Researcher: The surface this binder covers is a helical stretch of bacterial small ribosomal subunit protein uS9, where hydrophobic residues lie beside positively charged ones, plus a neighbouring strand and loops. The binder is a helical minibinder of 91 residues.

Target sequence: MEKTNALGRRKEATARVNILHGEGSGKFTINGEDYKKYFPQGIYQLIIEQPFKILGLEGRYDFTANTRGGGVKGQAEAIRLGISRALIAINPEYRSLLKKSGLLTRDPRVVERKKPGKKKARKSFQFSKR

Starting binder: SEEAERRRRLRQIVLEIQDRFDDLVDDFLARPGLSDRDLERYLDEAEDIAEDMERAFRRAGATPREMRKARTLREDFVDDMRELVRAARAQ

Here is the predicted structure of the unmutated complex.
Amino acid sequence: MEKTNALGRRKEATARVNILHGEGSGKFTINGEDYKKYFPQGIYQLIIEQPFKILGLEGRYDFTANTRGGGVKGQAEAIRLGISRALIAINPEYRSLLKKSGLLTRDPRVVERKKPGKKKARKSFQFSKR
Amino acid sequence: SEEAERRRRLRQIVLEIQDRFDDLVDDFLARPGLSDRDLERYLDEAEDIAEDMERAFRRAGATPREMRKARTLREDFVDDMRELVRAARAQ
Repeated sequence: MEKTNALGRRKEATARVNILHGEGSGKFTINGEDYKKYFPQGIYQLIIEQPFKILGLEGRYDFTANTRGGGVKGQAEAIRLGISRALIAINPEYRSLLKKSGLLTRDPRVVERKKPGKKKARKSFQFSKR
Repeated sequence: SEEAERRRRLRQIVLEIQDRFDDLVDDFLARPGLSDRDLERYLDEAEDIAEDMERAFRRAGATPREMRKARTLREDFVDDMRELVRAARAQ
């Protein structure tokens, strides 16, 4: 069975997501458990479902995910990002709508994160031109 | 099968290109005080990444339909960088 593997990272959480290409029953498995058992709270179930709902793909794919680190919200968001990246690899035209819906944005607080005063932890480099 | 392997290769290309654009954006956002020359270099790099994607798709034997999808993705990535650069110039 064809599958697409993608990695999602969010804060301290990491998720490896595999989307199964065959005709699916909408089965979502996280760390070996049904996703509603792994995330009993509905808010996180909705987060997991969001990429499929936005693209009109409900029931079309099964996926498995292995996640570690972070808290429950971070894990759900890492899985969502992994799903989104895998779906874009399956059909690149999905990226625009997923981005517009906020599923590809970085942590909203990045804008207020202190700007690094040092970039020389490694050698400084200049982007090369043509 | 050869078709399945081709499709897998195209998906891998997209995943890698997504990573490269994300890294470029991360680098952009981490640097204060970019000059106009620096901003143009980011735009050029975004275009280079997009061109690499199209070349890789073509080398992998992408169909005309798949190439059209790659072009759509290229435009979306480059537009992202253009918007970032525009915002930085307005500061």

How is each replacement judged?

Modeller: Structures and effects on binding are computed rather than measured, with each verdict reflecting how a prediction model rates the interface. Every candidate is built from the running best and compared with it.

Researcher: What does D80->E do in the binder's third helix?

Modeller: Predicted affinity rises sharply, and this becomes the running best. D80 forms salt bridges with target R95 and K99, while E80 pairs with R95 in a shifted pose. The longer acid may let the binder settle more comfortably.

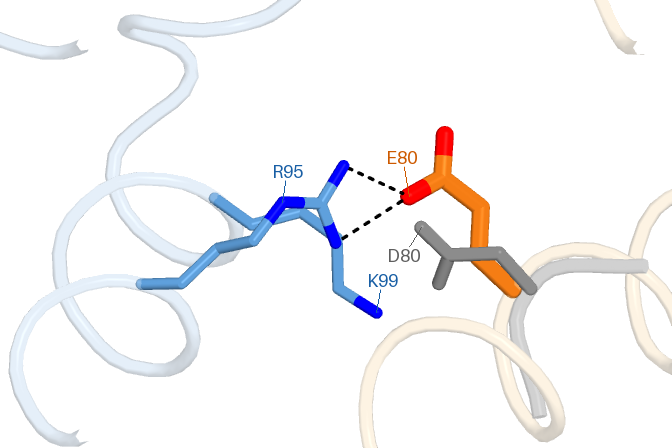
D80->E beside target R95 and K99, with the old side chain gray, the new one orange and target residues blue. In every panel, a dashed line is a polar contact in that particular model; the text goes by what most predictions agree on, which may be fewer bonds.

Researcher: And Q18->Y with R20->Y, in the first helix?

Modeller: That is a large predicted loss. Q18 lies against target R85 and I88 and hydrogen-bonds to the R85 backbone, while binder R20 has no lasting contact. The candidate cannot be placed reliably. Crowding at position 18 is plausible, but neither replacement is isolated.

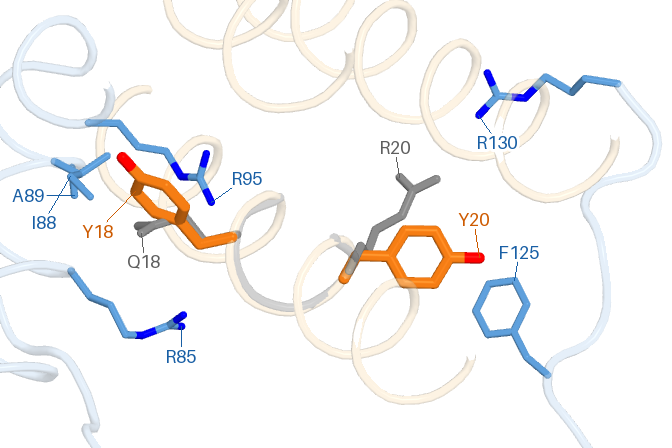
Q18->Y and R20->Y overlaid on the earlier pose, near target R85, I88 and F125.

Researcher: What about D26->E, further along that helix?

Modeller: It is predicted to be advantageous and is kept. Either acid forms a salt bridge with target R106, so the extra reach may improve the geometry.

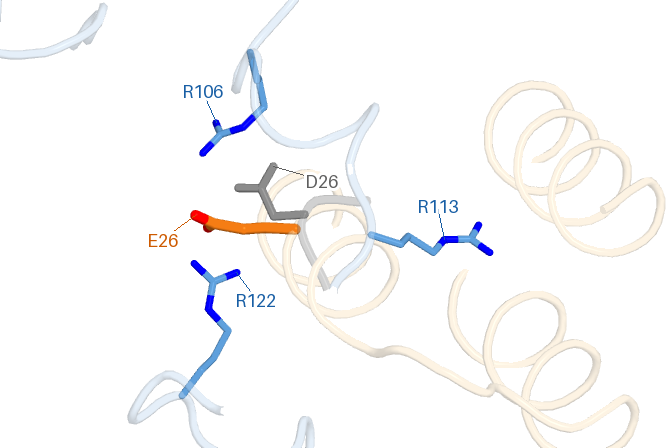
D26->E with target R106, R113 and R122.

Researcher: How do V14->L and L15->W fare in the first helix?

Modeller: Predicted affinity falls steeply. V14 rests on target I88 and A89, and binder L15 on A89. With both enlarged, no dependable pose emerges, suggesting that this hydrophobic patch has little spare room.

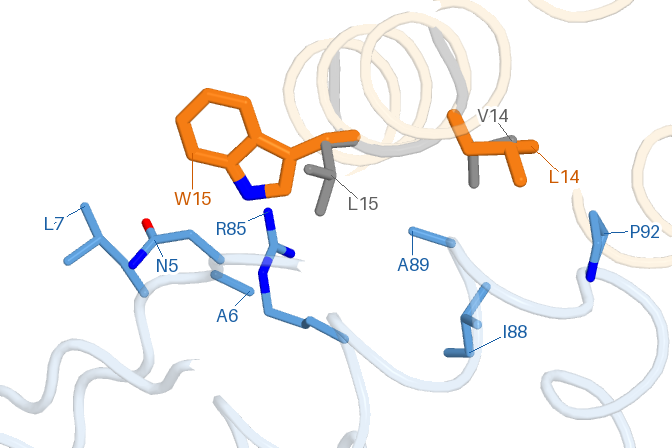
V14->L and L15->W overlaid on the earlier pose, near target A6, I88 and A89.

Researcher: And F77->D in the third helix?

Modeller: It is predicted to be very damaging. F77 lies against target R95, and with aspartate the binder's placement becomes uncertain. An acid could attract arginine, but apparently cannot replace the ring's broad packing surface.

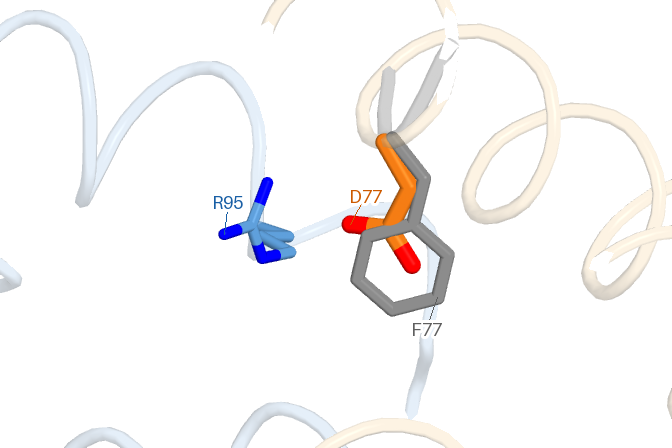
F77->D overlaid on the earlier pose, beside target R95.

Researcher: What follows from A4->V with R11->A, early in the first helix?

Modeller: The candidate is inferior by the score. V4 packs against target E2, which A4 only grazes. However, binder R11 forms a salt bridge with E2, hydrogen-bonds to target T4 and touches H21, A89 and I90, whereas alanine retains only A89. Contacts with target R85, R106 and F127 also drop away.

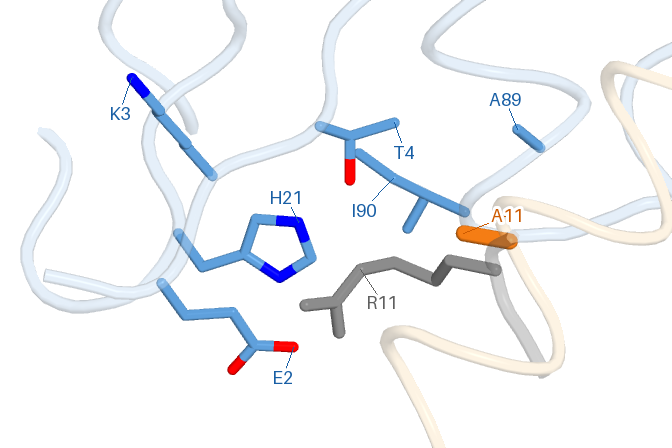
R11->A among target E2, T4, H21, A89 and I90.

Researcher: How about Q18->L with D23->E, in the same helix?

Modeller: That gives a predicted gain, and both carry forward. L18 gives up glutamine's contacts with target R85 but stays on I88, while position 23 skims target F125 as before. Binder L15 now reaches R85, and binder R11 hydrogen-bonds to the target K3 backbone. Leucine may suit the hydrophobic patch, though the credit cannot be divided.

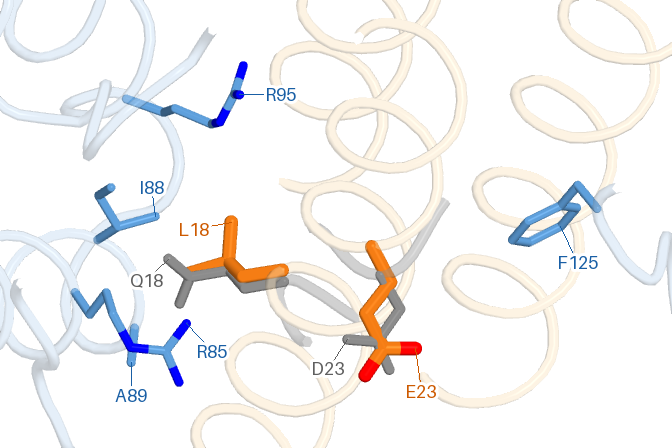
Q18->L and D23->E with target R85, I88 and F125.

Researcher: Take F21->Q in the first helix and T72->E in the third.

Modeller: Together they bring a heavy predicted loss. F21 packs against target R95, which glutamine hardly reaches. T72 touches target E93, so glutamate there puts negative charges together. Binder E80 also loses a salt bridge to target K99 that the running best has. Both poorer packing and repulsion could contribute.

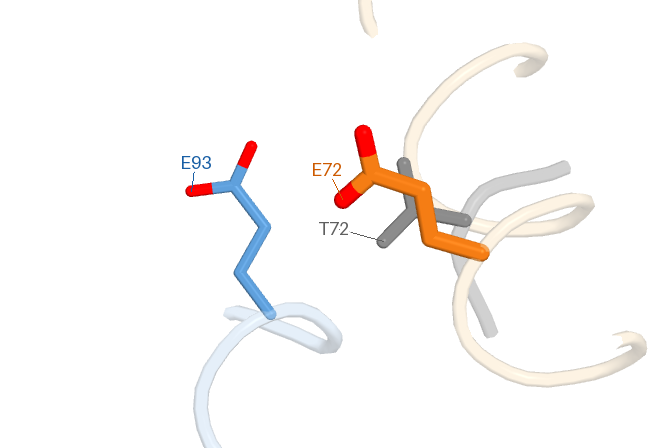
T72->E beside target E93.

Researcher: What does R11->A do alone?

Modeller: It is predicted to be tolerated, with no clear change, so the running best keeps arginine. The network around target E2, K3 and T4 disappears, leaving only packing on A89, and the pose shifts. A residue rich in contacts can still be dispensable, at least in this background.

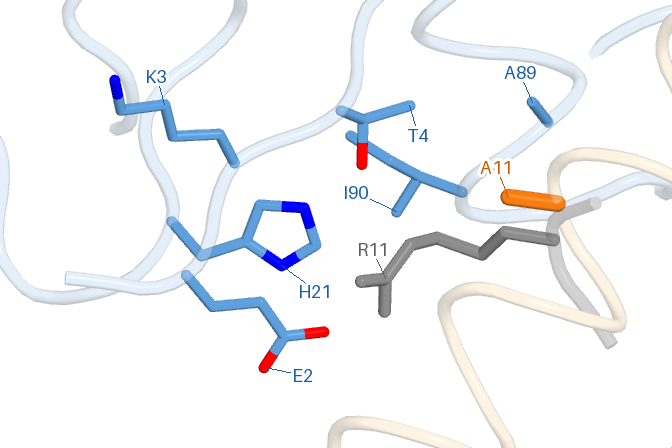
R11->A with target E2, K3, T4 and A89.

Researcher: And F77->R?

Modeller: Predicted affinity falls a long way. The ring's contact with target R95 gives way to an unresolved pose, plausibly because packing is lost and a positive charge faces another.

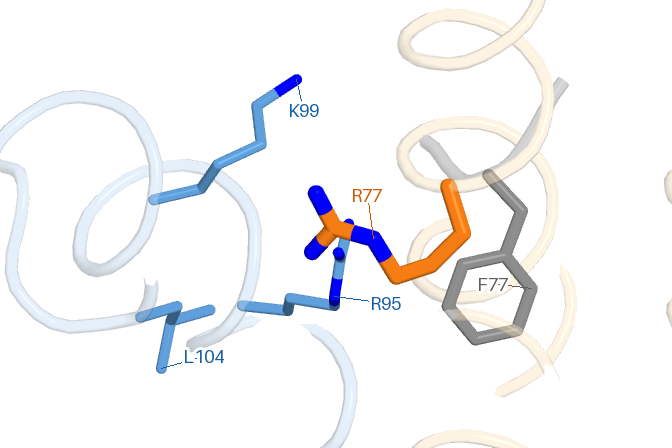
F77->R overlaid on the earlier pose, near target R95, K99 and L104.

Researcher: What about L24->A in the first helix, with E80->K?

Modeller: This candidate is far inferior by the score and has no trustworthy placement. L24 touches target F125, and E80 pairs with target R95 and K99. Trimming a hydrophobic contact and reversing a complementary charge could each hurt.

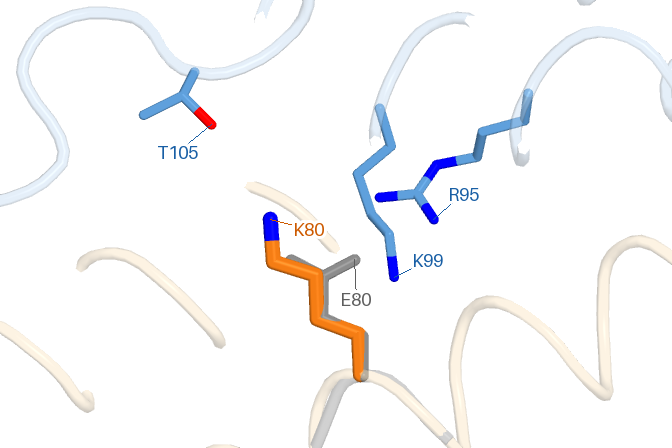
E80->K overlaid on the earlier pose, near target R95 and K99.

Researcher: And V14->M with the third helix's L73->F?

Modeller: The predicted loss is large. M14 keeps target A89 but trades I88 for P92, while F73 adds target I88 to leucine's contacts with P92 and R95. The pose moves, and contacts with target K3, R85 and F127 are lost, perhaps because the added bulk displaces the binder.

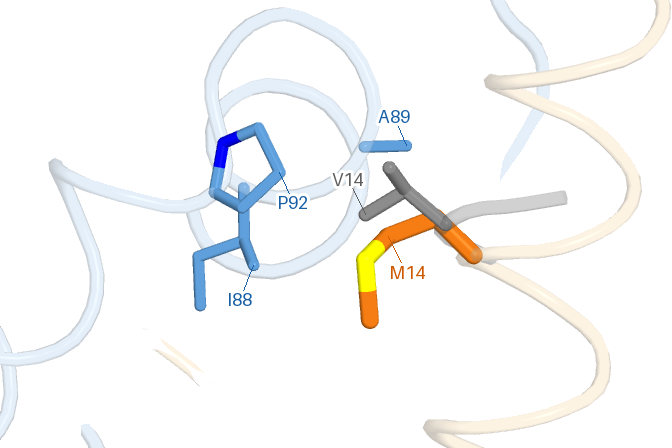
V14->M with target I88, A89 and P92.

Researcher: How do A4->V and R8->E fare, near the binder's N-terminus?

Modeller: The candidate is superior by the score and becomes the running best. Valine packs against target E2, where alanine has no stable contact. Position 8 makes no steady contact either way, though an acid might suit this positively charged target from a distance. Their contributions are not separated.

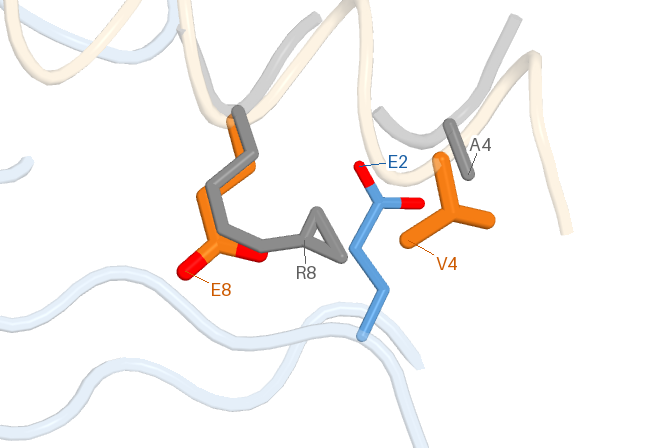
A4->V and R8->E with target E2.

Researcher: What of D19->W in the first helix and R41->F in the second?

Modeller: They are predicted to be severely damaging, leaving the pose uncertain. D19 forms a salt bridge with target R85, and R41 lies against target F127. Tryptophan cannot supply that charge pairing, but either replacement may be responsible.

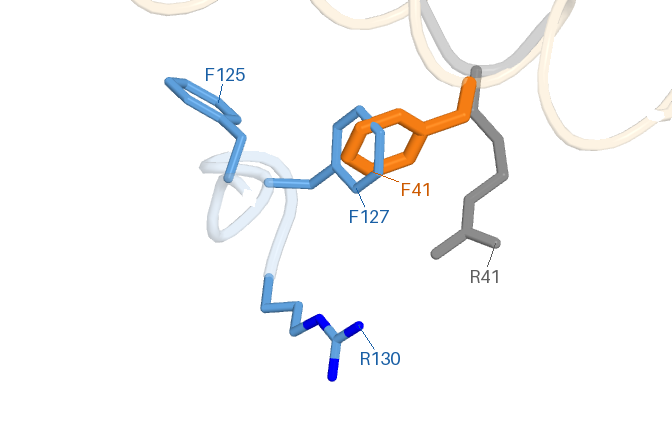
R41->F overlaid on the earlier pose, near target F125, F127 and R130.

Researcher: And L73->F by itself?

Modeller: Predicted affinity falls. The ring again adds target I88 to P92 and R95, but binder F21 loses target R95, and binder K69 loses target N91 and P92. The new contact seems to come at its neighbours' expense.

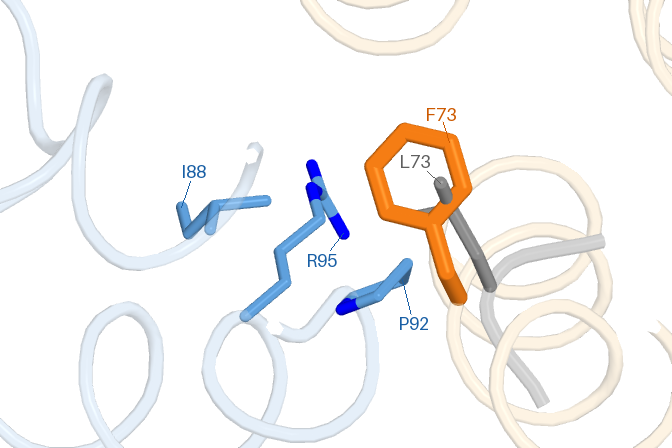
L73->F with target I88, P92 and R95.

Researcher: What happens with L18->F and A30->G in the first helix?

Modeller: A large predicted loss follows, with no reliable arrangement of the complex. L18 sits on target I88, while A30 has no persistent contact. The ring may be too bulky, and glycine may loosen the helix.

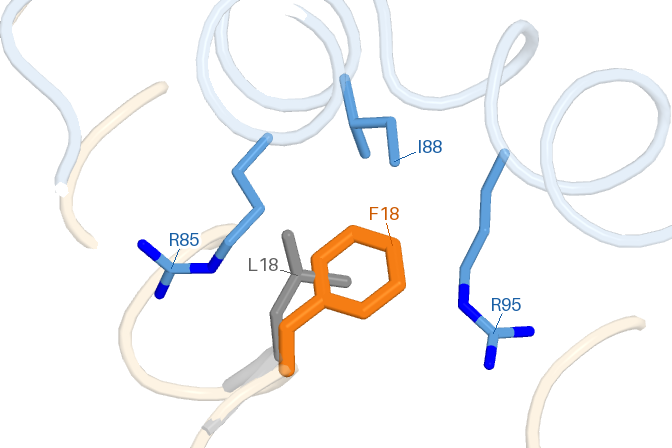
L18->F overlaid on the earlier pose, near target R85, I88 and R95.

Researcher: And L18->A with nearby D22->N?

Modeller: That pair is much inferior by the score, and its pose is unresolved. Alanine probably falls short of leucine's contact with target I88, while asparagine lacks the charge D22 uses to pair with target R106. Either could explain it.

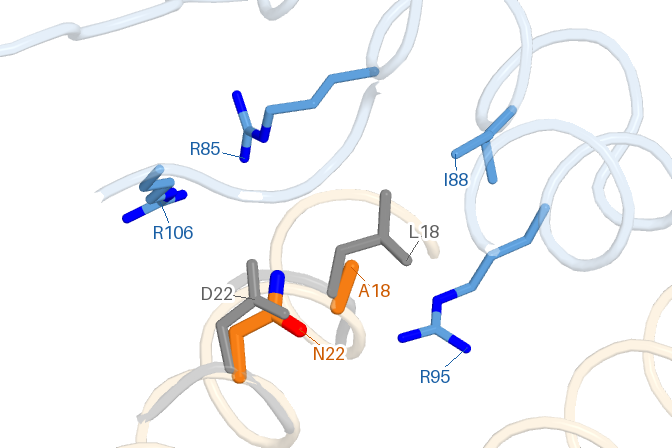
L18->A and D22->N overlaid on the earlier pose, near target I88 and R106.

Researcher: What does F77->W do?

Modeller: Predicted affinity falls sharply. Tryptophan still meets target R95, but the pose shifts: binder D27 loses target F125, and binder R41 and Y42 lose target F127. Taken with aspartate and arginine, this suggests that the position needs phenylalanine's size and shape as well as its nonpolar character.

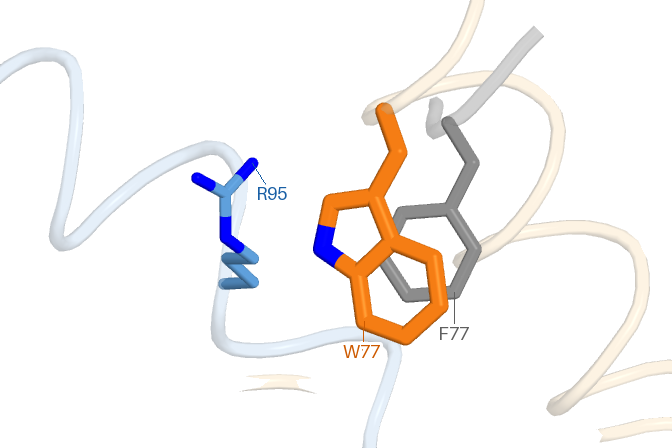
F77->W beside target R95.

Researcher: Which design is best overall?

Modeller: The one carrying A4->V, R8->E, Q18->L, D23->E, D26->E and D80->E. It is far superior to the start by the score, and its interface is confidently predicted.

Final binder: SEEVERRERLRQIVLEILDRFDELVEDFLARPGLSDRDLERYLDEAEDIAEDMERAFRRAGATPREMRKARTLREDFVDEMRELVRAARAQ

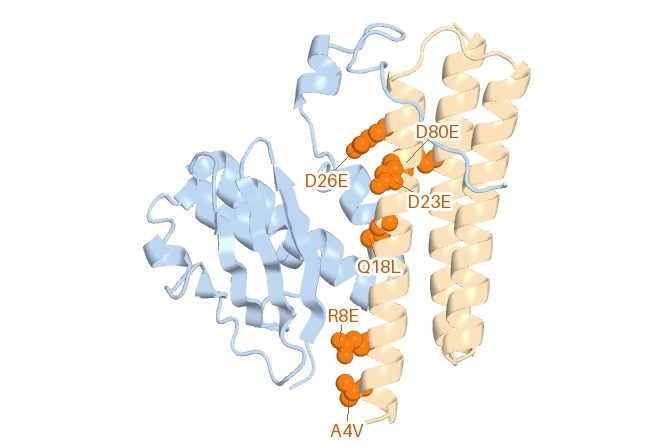
The final complex, with the target pale blue, the binder pale orange and side chains that differ from the start as orange spheres.

Researcher: So what does this target want from a binder?

Modeller: The predictions favor moderately sized aliphatic side chains at binder positions 14, 15, 18 and 73, covering target I88, A89 and P92. They favor phenylalanine against target R95 at binder position 77, and probably at 21.

Around that centre, they favor acids facing the target's positive charges: binder D19 at R85, D22 at R106, D76 at R95, and E80 at R95 and K99. Glutamate is also preferred at binder position 26, although its salt bridge is absent from the final model. At the edges, binder L24, D27, R41, Y42 and E45 cover the target loop bearing F125 and F127, while binder V4 and the replaceable R11 meet target E2.

The predictions argue against extra bulk over the hydrophobic patch, trimming the central packing residues, removing paired acids and bringing like charges together. The evidence is most direct for the preferences at binder positions 26, 73, 77 and 80, where single replacements isolate the effect.